Researcher: How does a small protein grip a site that mixes an exposed strand, greasy helix side chains and scattered charges? The target is a phosphoribosyltransferase family protein from Alphaproteobacteria.

Target sequence: ALESLYAIPCKTLHAAPLLADWIRAEVEAPLIIGPDVESEQWVAAVAARVGAPHVVLSKQRLGDREVRIGLPDLAAHRGRRTVLIDDIASSGRTLVAAAEALGLQGFAPPVCVVVHAVFGDDALARLQAVAQQIVSTDSIPHPTNAIWLAPLIAGRRP

Starting minibinder: DKEKFFVYIDDDDNIYLELPDSPYALKIKRDEDGGPVYYLADPDRTVVERSKDDKPLSPEFAELLAKFREKGFLTDSSN

Structure prediction before any mutation:
């Protein structure tokens, strides 16, 4: 269990260049957004490699299935394409709440980029309803896979 | 200052917009055309007014929408 916890952060850090390279190639003028404060270091690493600004949202747990997302002032980023990144997309509710909140502030539907496509039965459908695009690495086989780990794990880097 | 607003999603997937400085919330649903329909909800998240009939909004409802607009929360560019 302890090794699994460390492995997740280490694998997430290794994935950051892959996510960044995909975002830089596929998303014009992105704003990199993490769903919570605990992810800020990882989000910042992705954003730095993309050459884009980043923000993180706040999350308040109000119950088992209830979620409350707080958004900061995003006026300086108006016009950018929002990119929600996450390492494990198991519940989907946080990403859905974030996507809804961004839409209500006038941003176009976000691009969602996750490392591990651990979507529950209905989480993918919910997110598809509010996101422009959902992509994941191939760490877990899934219809959203678009970022391939094996060639980059073998040491091929630009 | 910090957060401009909050989005709350309940167990039934109802969406509420909340402001730090208002006791009311906006409940949001989408109609058959995909457009947003707003409801005024009290602090217990009970709906007290609906907007889907194009009639004039109550002062409380209009004030809440104005607070969202003043803080940069817009429902669309046309309004």
């Amino acid at each position: 269990a302890l090794e699994s916890l460390y492995a997740i952060p280490c694998k997430t850090l290794h994935a950051a260049p892959l996510l960044a390279d995909w975002i830089r190639a596929e998303v014009e003028a992105p704003l990199i957004i993490g769903p919570d404060v605990e992810s800020e270091q990882w989000v910042a690493a992705v954003a730095a490699r993309v050459g884009a600004p980043h923000v993180v949202l706040s999350k308040q747990r109000l119950g088992d299935r209830e979620v409350r997302i707080g958004l900061p002032d995003l006026a300086a980023h108006r016009g950018r394409r929002t990119v929600l990144i996450d390492d494990i997309a198991s519940s989907g509710r946080t990403l859905v709440a974030a996507a809804e909140a961004l839409g209500l502030q006038g941003f176009a539907p976000p691009v969602c980029v996750v490392v591990h496509a651990v979507f529950g039965d209905d989480a993918l459908a919910r997110l598809q309803a509010v996101a422009q695009q959902i992509v994941s690495t191939d760490s877990i086989p899934h219809p959203t896979n678009a970022i391939w780990l094996a060639p980059l794990i073998a040491g091929r880097r630009p | 200052d910090k957060e401009k607003f909050f989005v709350y999603i309940d167990d039934d997937d109802n969406i509420y917009l909340e402001l730090p400085d208002s006791p009311y919330a906006l409940k949001i649903k989408r109609d058959e055309d995909g457009g947003p329909v707003y409801y005024l909800a009290d602090p217990d998240r009970t709906v007290v007014e609906r907007s889907k009939d194009d009639k004039p909004l109550s002062p409380e409802f209009a004030e809440l929408l104005a607070k969202f607009r003043e803080k940069g929360f817009l429902t669309d560019s046309s309004n």

Modeller: The binder's first strand pairs with the target's through backbone hydrogen bonds to target Val67, Ile69 and Leu71, while its side chains reach the neighbouring helix. All structures and outcomes here are computed, not measured. Each variant is compared with the reference, the best design so far.

Researcher: How do you rate L17R, F73M and L74F together: helpful, harmful or neutral?

Modeller: Very harmful, in the prediction. Binder Leu17 rests against target Leu104, Phe73 against target Gln105, and Leu74 grazes Leu104. The variant has no reliable bound arrangement. A charge beside that leucine may be costly, but the replacements cannot be separated. The start remains the reference.

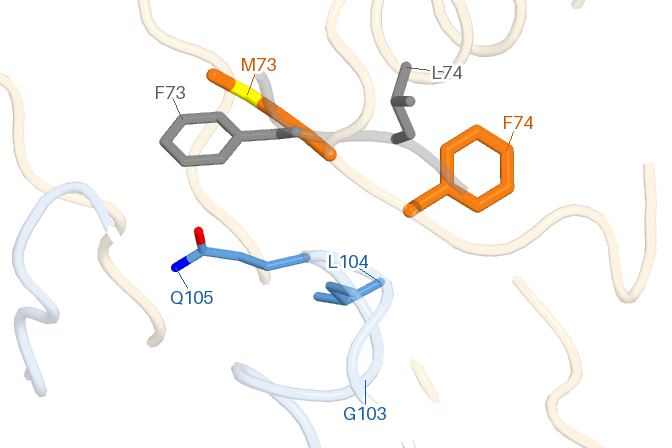
F73M and L74F near target Leu104 and Gln105, with old side chains gray, new ones orange and target residues blue. Only one of the repeated predictions is pictured each time, with dashes for its possible hydrogen bonds; only those that persist from model to model count as bonds in the text.

Researcher: Would I9L compromise the binder's hold?

Modeller: Unlikely; the predicted hold tightens. Leucine keeps the backbone bond to target Val67 and trades packing on target Val96 and Ala97 for Val67 and Arg93. Binder Asp11 also gains a hydrogen bond to the backbone of target Arg65. Branching farther from the backbone may suit this space better. I9L is carried forward.

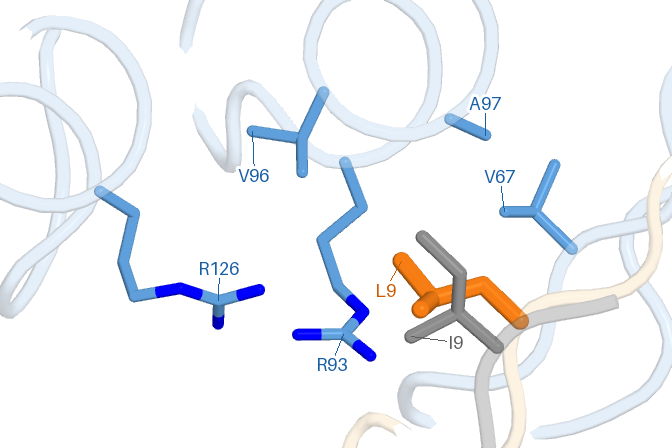
I9L with target Val67, Arg93, Val96 and Ala97.

Researcher: True or false: V7A boosts affinity.

Modeller: False; predicted affinity stays about level. Alanine keeps the backbone bond to target Ile69 and packs there, giving up valine's contacts with target Leu71, Ala97 and Ala101. That packing seems dispensable here, but with no gain the reference keeps valine.

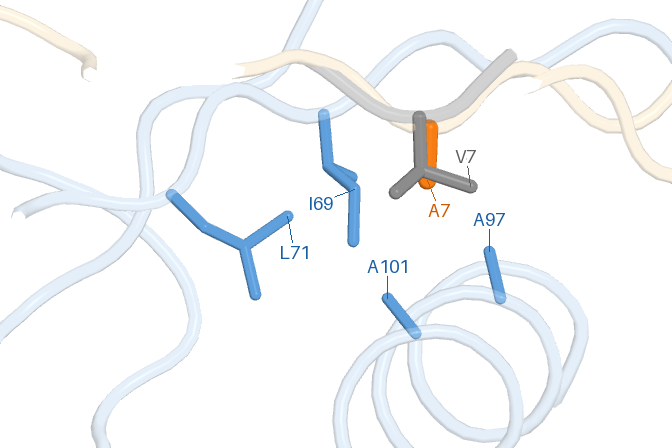
V7A with target Ile69, Leu71, Ala97 and Ala101.

Researcher: Would R45V tighten or loosen the grip?

Modeller: Loosen it greatly, by prediction. Binder Arg45 lies in a loop near target Arg68, so removing a like charge might seem useful, yet no convincing complex emerges. The contacts do not explain this. Arg45 stays.

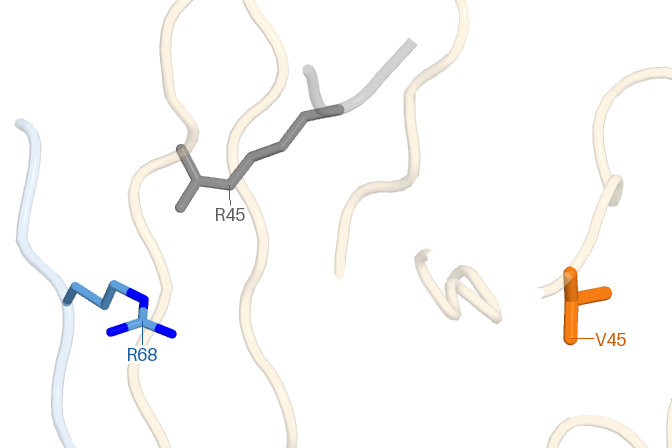
R45V near target Arg68, with the variant laid onto the earlier design's pose.

Researcher: What is your rating of K2L, L9F and I15L?

Modeller: They are predicted to hurt badly. Binder position 2 stays peripheral and position 15 still contacts target Glu100. Phe9 lies against target Arg93, Val96 and Ala97 but lacks leucine's backbone bond to Val67, and binder Tyr8 loses its hydrogen bond to target Glu66. That end of the strand pairing may be fraying. None is kept.

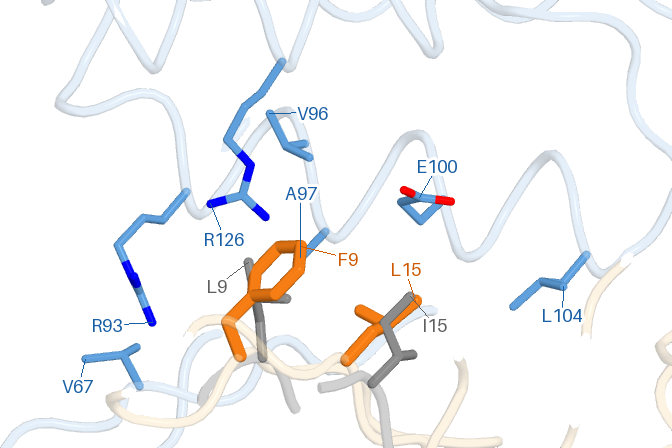
L9F and I15L with target Val67, Arg93, Val96, Ala97 and Glu100.

Researcher: Would L9F alone weaken the hold?

Modeller: Unlikely; the modelled hold strengthens. Now the backbone bond to target Val67 survives, and the ring leaves target Arg93 to cover Val67, Ala97 and Glu100. Binder Ile15 gains target Leu104, though binder Asp13 loses its salt bridge to target Arg126. The previous setback therefore probably involves the companion replacements. L9F joins the reference.

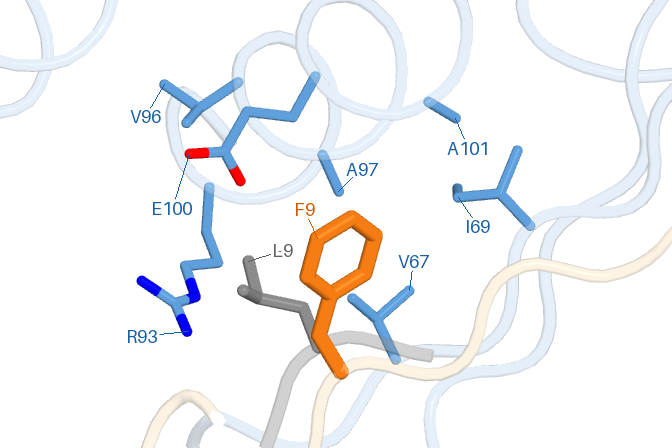
L9F with target Val67, Arg93, Ala97 and Glu100.

Researcher: V7Y raises affinity: true or false?

Modeller: False; computed affinity falls sharply. Beyond valine's contact with target Ala101, tyrosine reaches target Leu71 and Leu104 and hydrogen-bonds to Gln105. However, binder Tyr8 comes off target Arg68, and binder Ile15 off Leu104. Since alanine is tolerated, bulk that displaces neighbours is a plausible cause. Val7 stays.

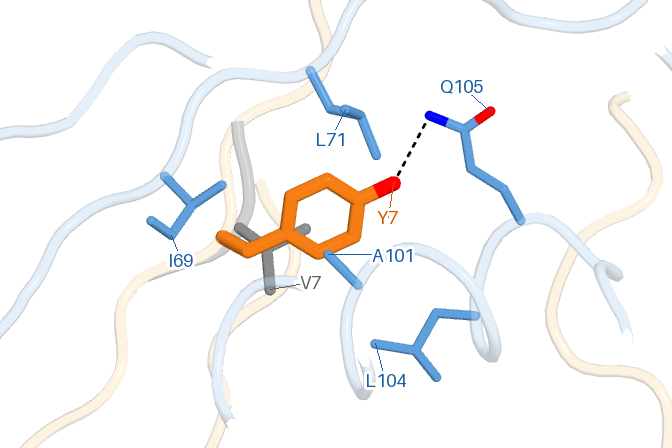
V7Y with target Leu71, Ala101, Leu104 and Gln105.

Researcher: Do F5M, F6T, D11Q and K71Y make the grip tighter or looser?

Modeller: Looser, in the model. Binder position 5 loses its backbone bond to target Leu71. Thr6 offers target Arg68 a hydrogen bond in place of the ring's packing on Arg68 and Gly70. Gln11 drops the hydrogen bonds to target Arg65 and Glu66, and Tyr71 lacks lysine's salt bridge to target Asp73. The losses are too widespread to blame one replacement, and the reference stands.

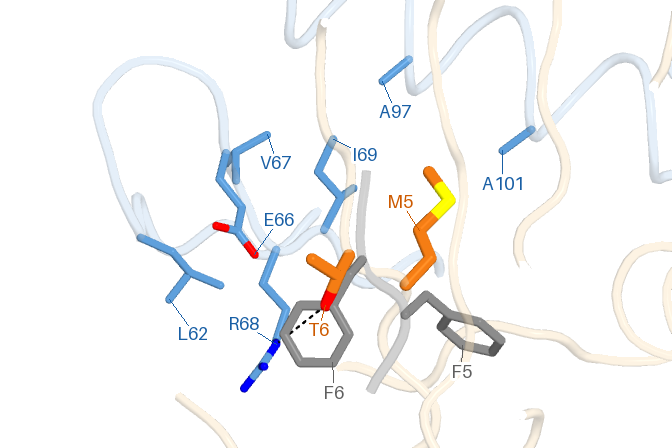
F5M and F6T near target Arg68 and Ile69, with the old binder laid onto the new pose.

Researcher: Does L17M help, hurt or do nothing?

Modeller: It hurts the predicted binding severely. Binder Leu17 only brushes target Leu104, whereas methionine packs against it; binder Asp11 loses a hydrogen bond to the backbone of target Glu66. These changes hardly explain so large a drop, though leucine might support the binder's own sheet. Leu17 is retained.

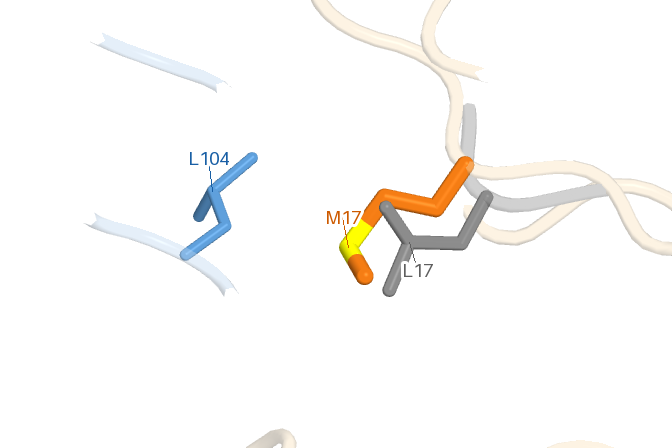
L17M beside target Leu104.

Researcher: Would K4G, F9L and F73V compromise the hold?

Modeller: Yes, a large loss is expected. Binder position 4 remains in marginal contact, Leu9 returns from target Ala97 and Glu100 to Arg93, and Val73 still meets target Leu104 and Gln105. Glycine's flexibility could destabilize the pairing strand, but this combination cannot establish that. The reference is unchanged.

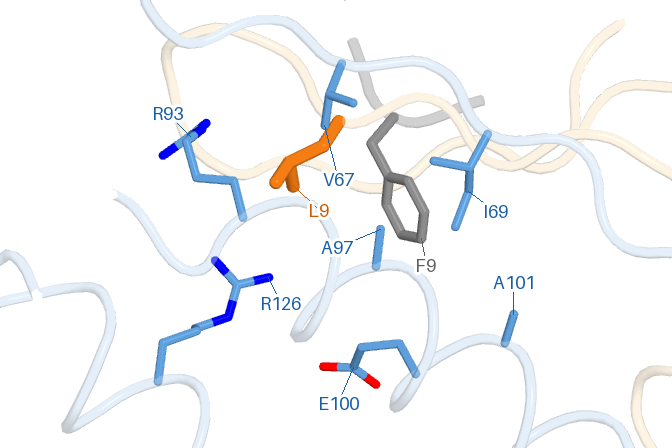
F9L with target Val67, Arg93, Ala97 and Glu100.

Researcher: True or false: E3P, D11K and T75S improve affinity.

Modeller: True, predicted affinity rises. Pro3 settles on target Gly70, where the glutamate made only glancing contacts nearby. Lys11 keeps a backbone hydrogen bond to target Arg65 and, while losing aspartate's other bonds, removes a negative charge beside target Glu66. Position 75 has no lasting contact either way. Better packing and less repulsion could both contribute. All three are carried forward.

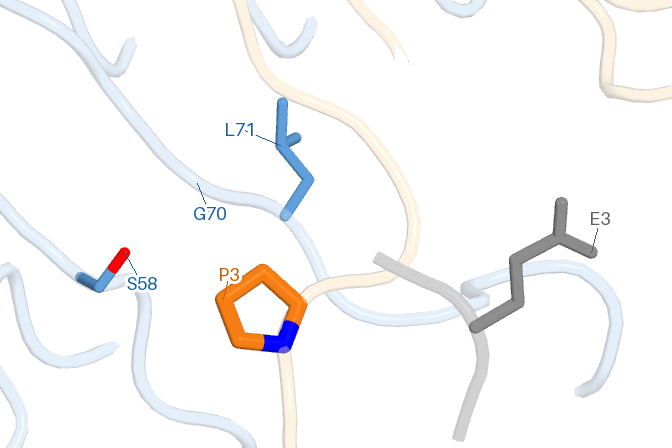
E3P near target Ser58, Gly70 and Leu71, with the old binder laid onto the new pose.

Researcher: Would F5Y tighten or loosen the grip?

Modeller: Neither, the prediction suggests. The backbone bond to target Leu71 persists, while the ring exchanges target Pro72 for Leu71 and Gln105, hydrogen-bonding to the latter. That new bond may only repay the cost of taking a hydroxyl out of water. The reference keeps Phe5.

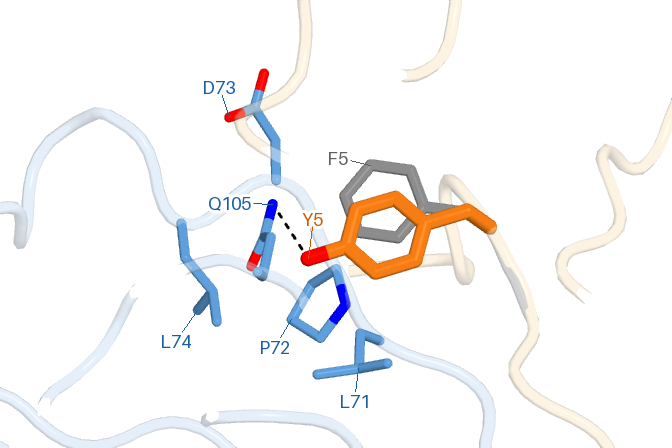
F5Y with target Leu71, Pro72 and Gln105.

Researcher: How do you rate K4N, F5Y, F9L and L74I together?

Modeller: Helpful to predicted binding. Asn4 keeps lysine's contacts with target Leu71, Pro72 and Asp73. Tyr5 again bonds to target Gln105 and now also reaches Ala101. Leu9 swaps target Glu100 for Arg93 while retaining Val67 and Ala97, and binder Asp10 regains a backbone hydrogen bond to Arg93. Ile74, like leucine, skims target Leu104. No single replacement earns the credit, and the preference at position 9 may depend on its surroundings. This becomes the reference.

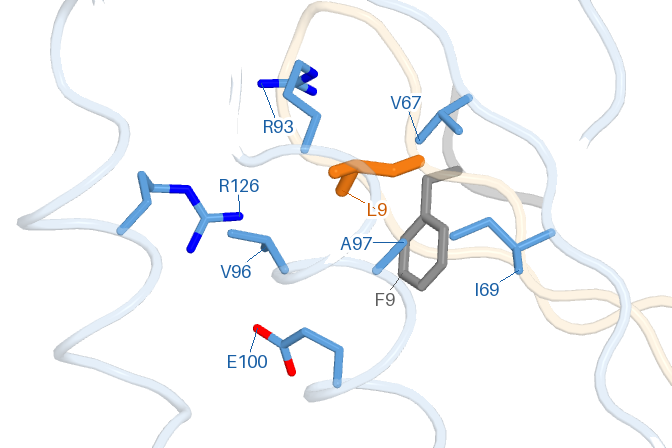
F9L with target Val67, Arg93, Ala97 and Glu100.

Researcher: Is F6Q likely to undermine the hold?

Modeller: Yes, heavily, according to the model. Binder Phe6 spans target Arg68, Ile69 and Gly70; glutamine retains only Arg68, and binder Tyr5 loses packing on target Ala101 and Gln105. Glycine leaves the strand's surface open, and a flat ring probably covers it better than a flexible polar chain. Phe6 stays.

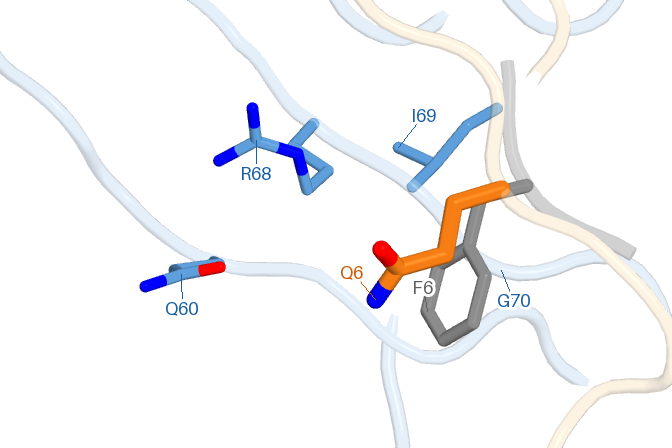
F6Q with target Arg68, Ile69 and Gly70.

Researcher: E18D, I28V, K71R and N79D increase affinity: true or false?

Modeller: False; computed affinity barely moves. Asp18 preserves the salt bridge to target Arg68, and Val28 the packing on target Leu104. Arg71 keeps the backbone hydrogen bond to target Gln105 but loses that to Arg78, while position 79 stays clear of the target. Largely conserved chemistry probably explains the tie, and the reference stands.

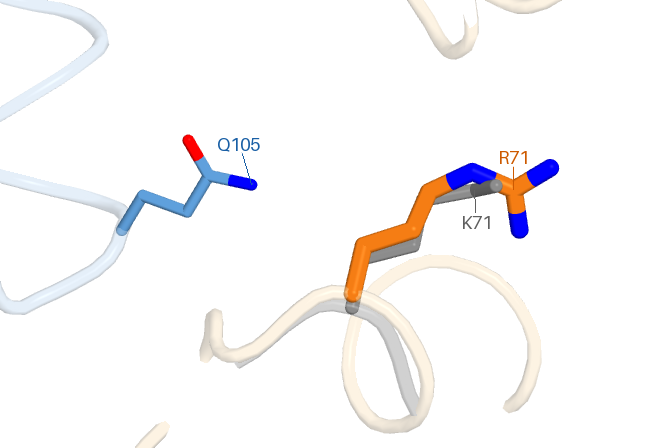
K71R near target Gln105.

Researcher: Would D33N, K71A, F73V and N79Q tighten or loosen the grip?

Modeller: The modelled grip loosens. Binder positions 33 and 79 have no stable contacts before or after. Ala71 loses the backbone hydrogen bonds to target Arg78 and Gln105, and Val73 only grazes target Leu104 and Gln105, which phenylalanine covers. Thinner coverage of the helix end is a plausible cause. None is adopted.

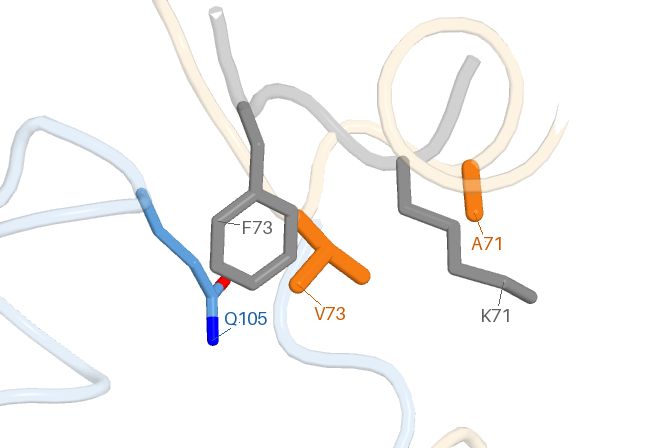
F73V and K71A near target Gln105, with the old binder laid onto the new pose.

Researcher: Are V7A, Y8R and G72N helpful, harmful or neutral?

Modeller: Strongly harmful, as predicted here. Ala7 keeps its backbone bond but leaves target Ala97 and Ala101. Arg8 forms a salt bridge with target Glu66 and still touches Leu62, but loses tyrosine's packing on Glu66 and Arg68. Asn72 lacks glycine's light contacts around target Gln105. V7A alone is neutral in an earlier reference, so suspicion leans toward the other replacements. The reference stands.

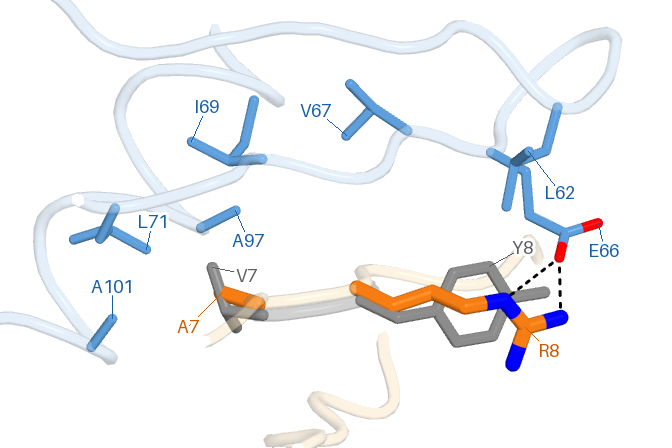
V7A and Y8R with target Leu62, Glu66, Ala97 and Ala101.

Researcher: Which design comes out best, and what does this target want?

Modeller: The best carries E3P, K4N, F5Y, I9L, D11K, L74I and T75S. It is predicted to bind far better than the start, with a confidently modelled interface.

Final sequence: DKPNYFVYLDKDDNIYLELPDSPYALKIKRDEDGGPVYYLADPDRTVVERSKDDKPLSPEFAELLAKFREKGFISDSSN

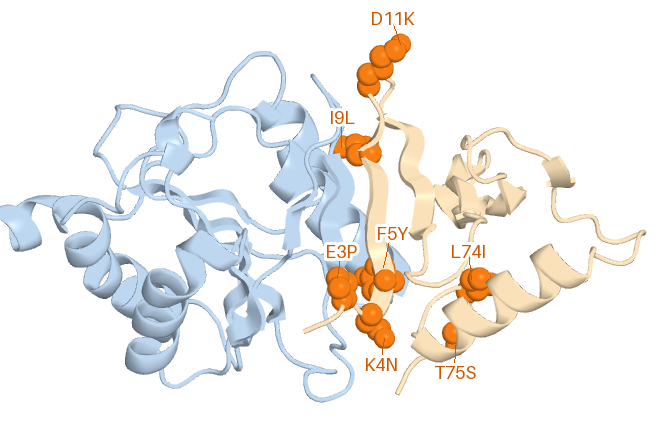
The final complex, with the target pale blue, the binder pale orange and side chains differing from the start as orange spheres.

The predictions favor a binder strand whose positions 4 to 9 pair with target Val67, Ile69 and Leu71. They favor aromatic rings at binder positions 5, 6 and 8, most clearly Phe6 over target Gly70, a small hydrophobic residue at 7, and leucine or phenylalanine at 9, depending on context.

Around that strand, the best model places binder Asp13 against target Arg93 and Arg126, binder Glu18 against target Arg68, and binder Ile28 and Phe73 on target Leu104. Proline at binder position 3 and lysine at 11 are favored as part of a group. The predictions argue against a bulky ring at 7, glutamine at 6, and casually replacing binder Leu17 or Arg45, whose importance their contacts do not reveal.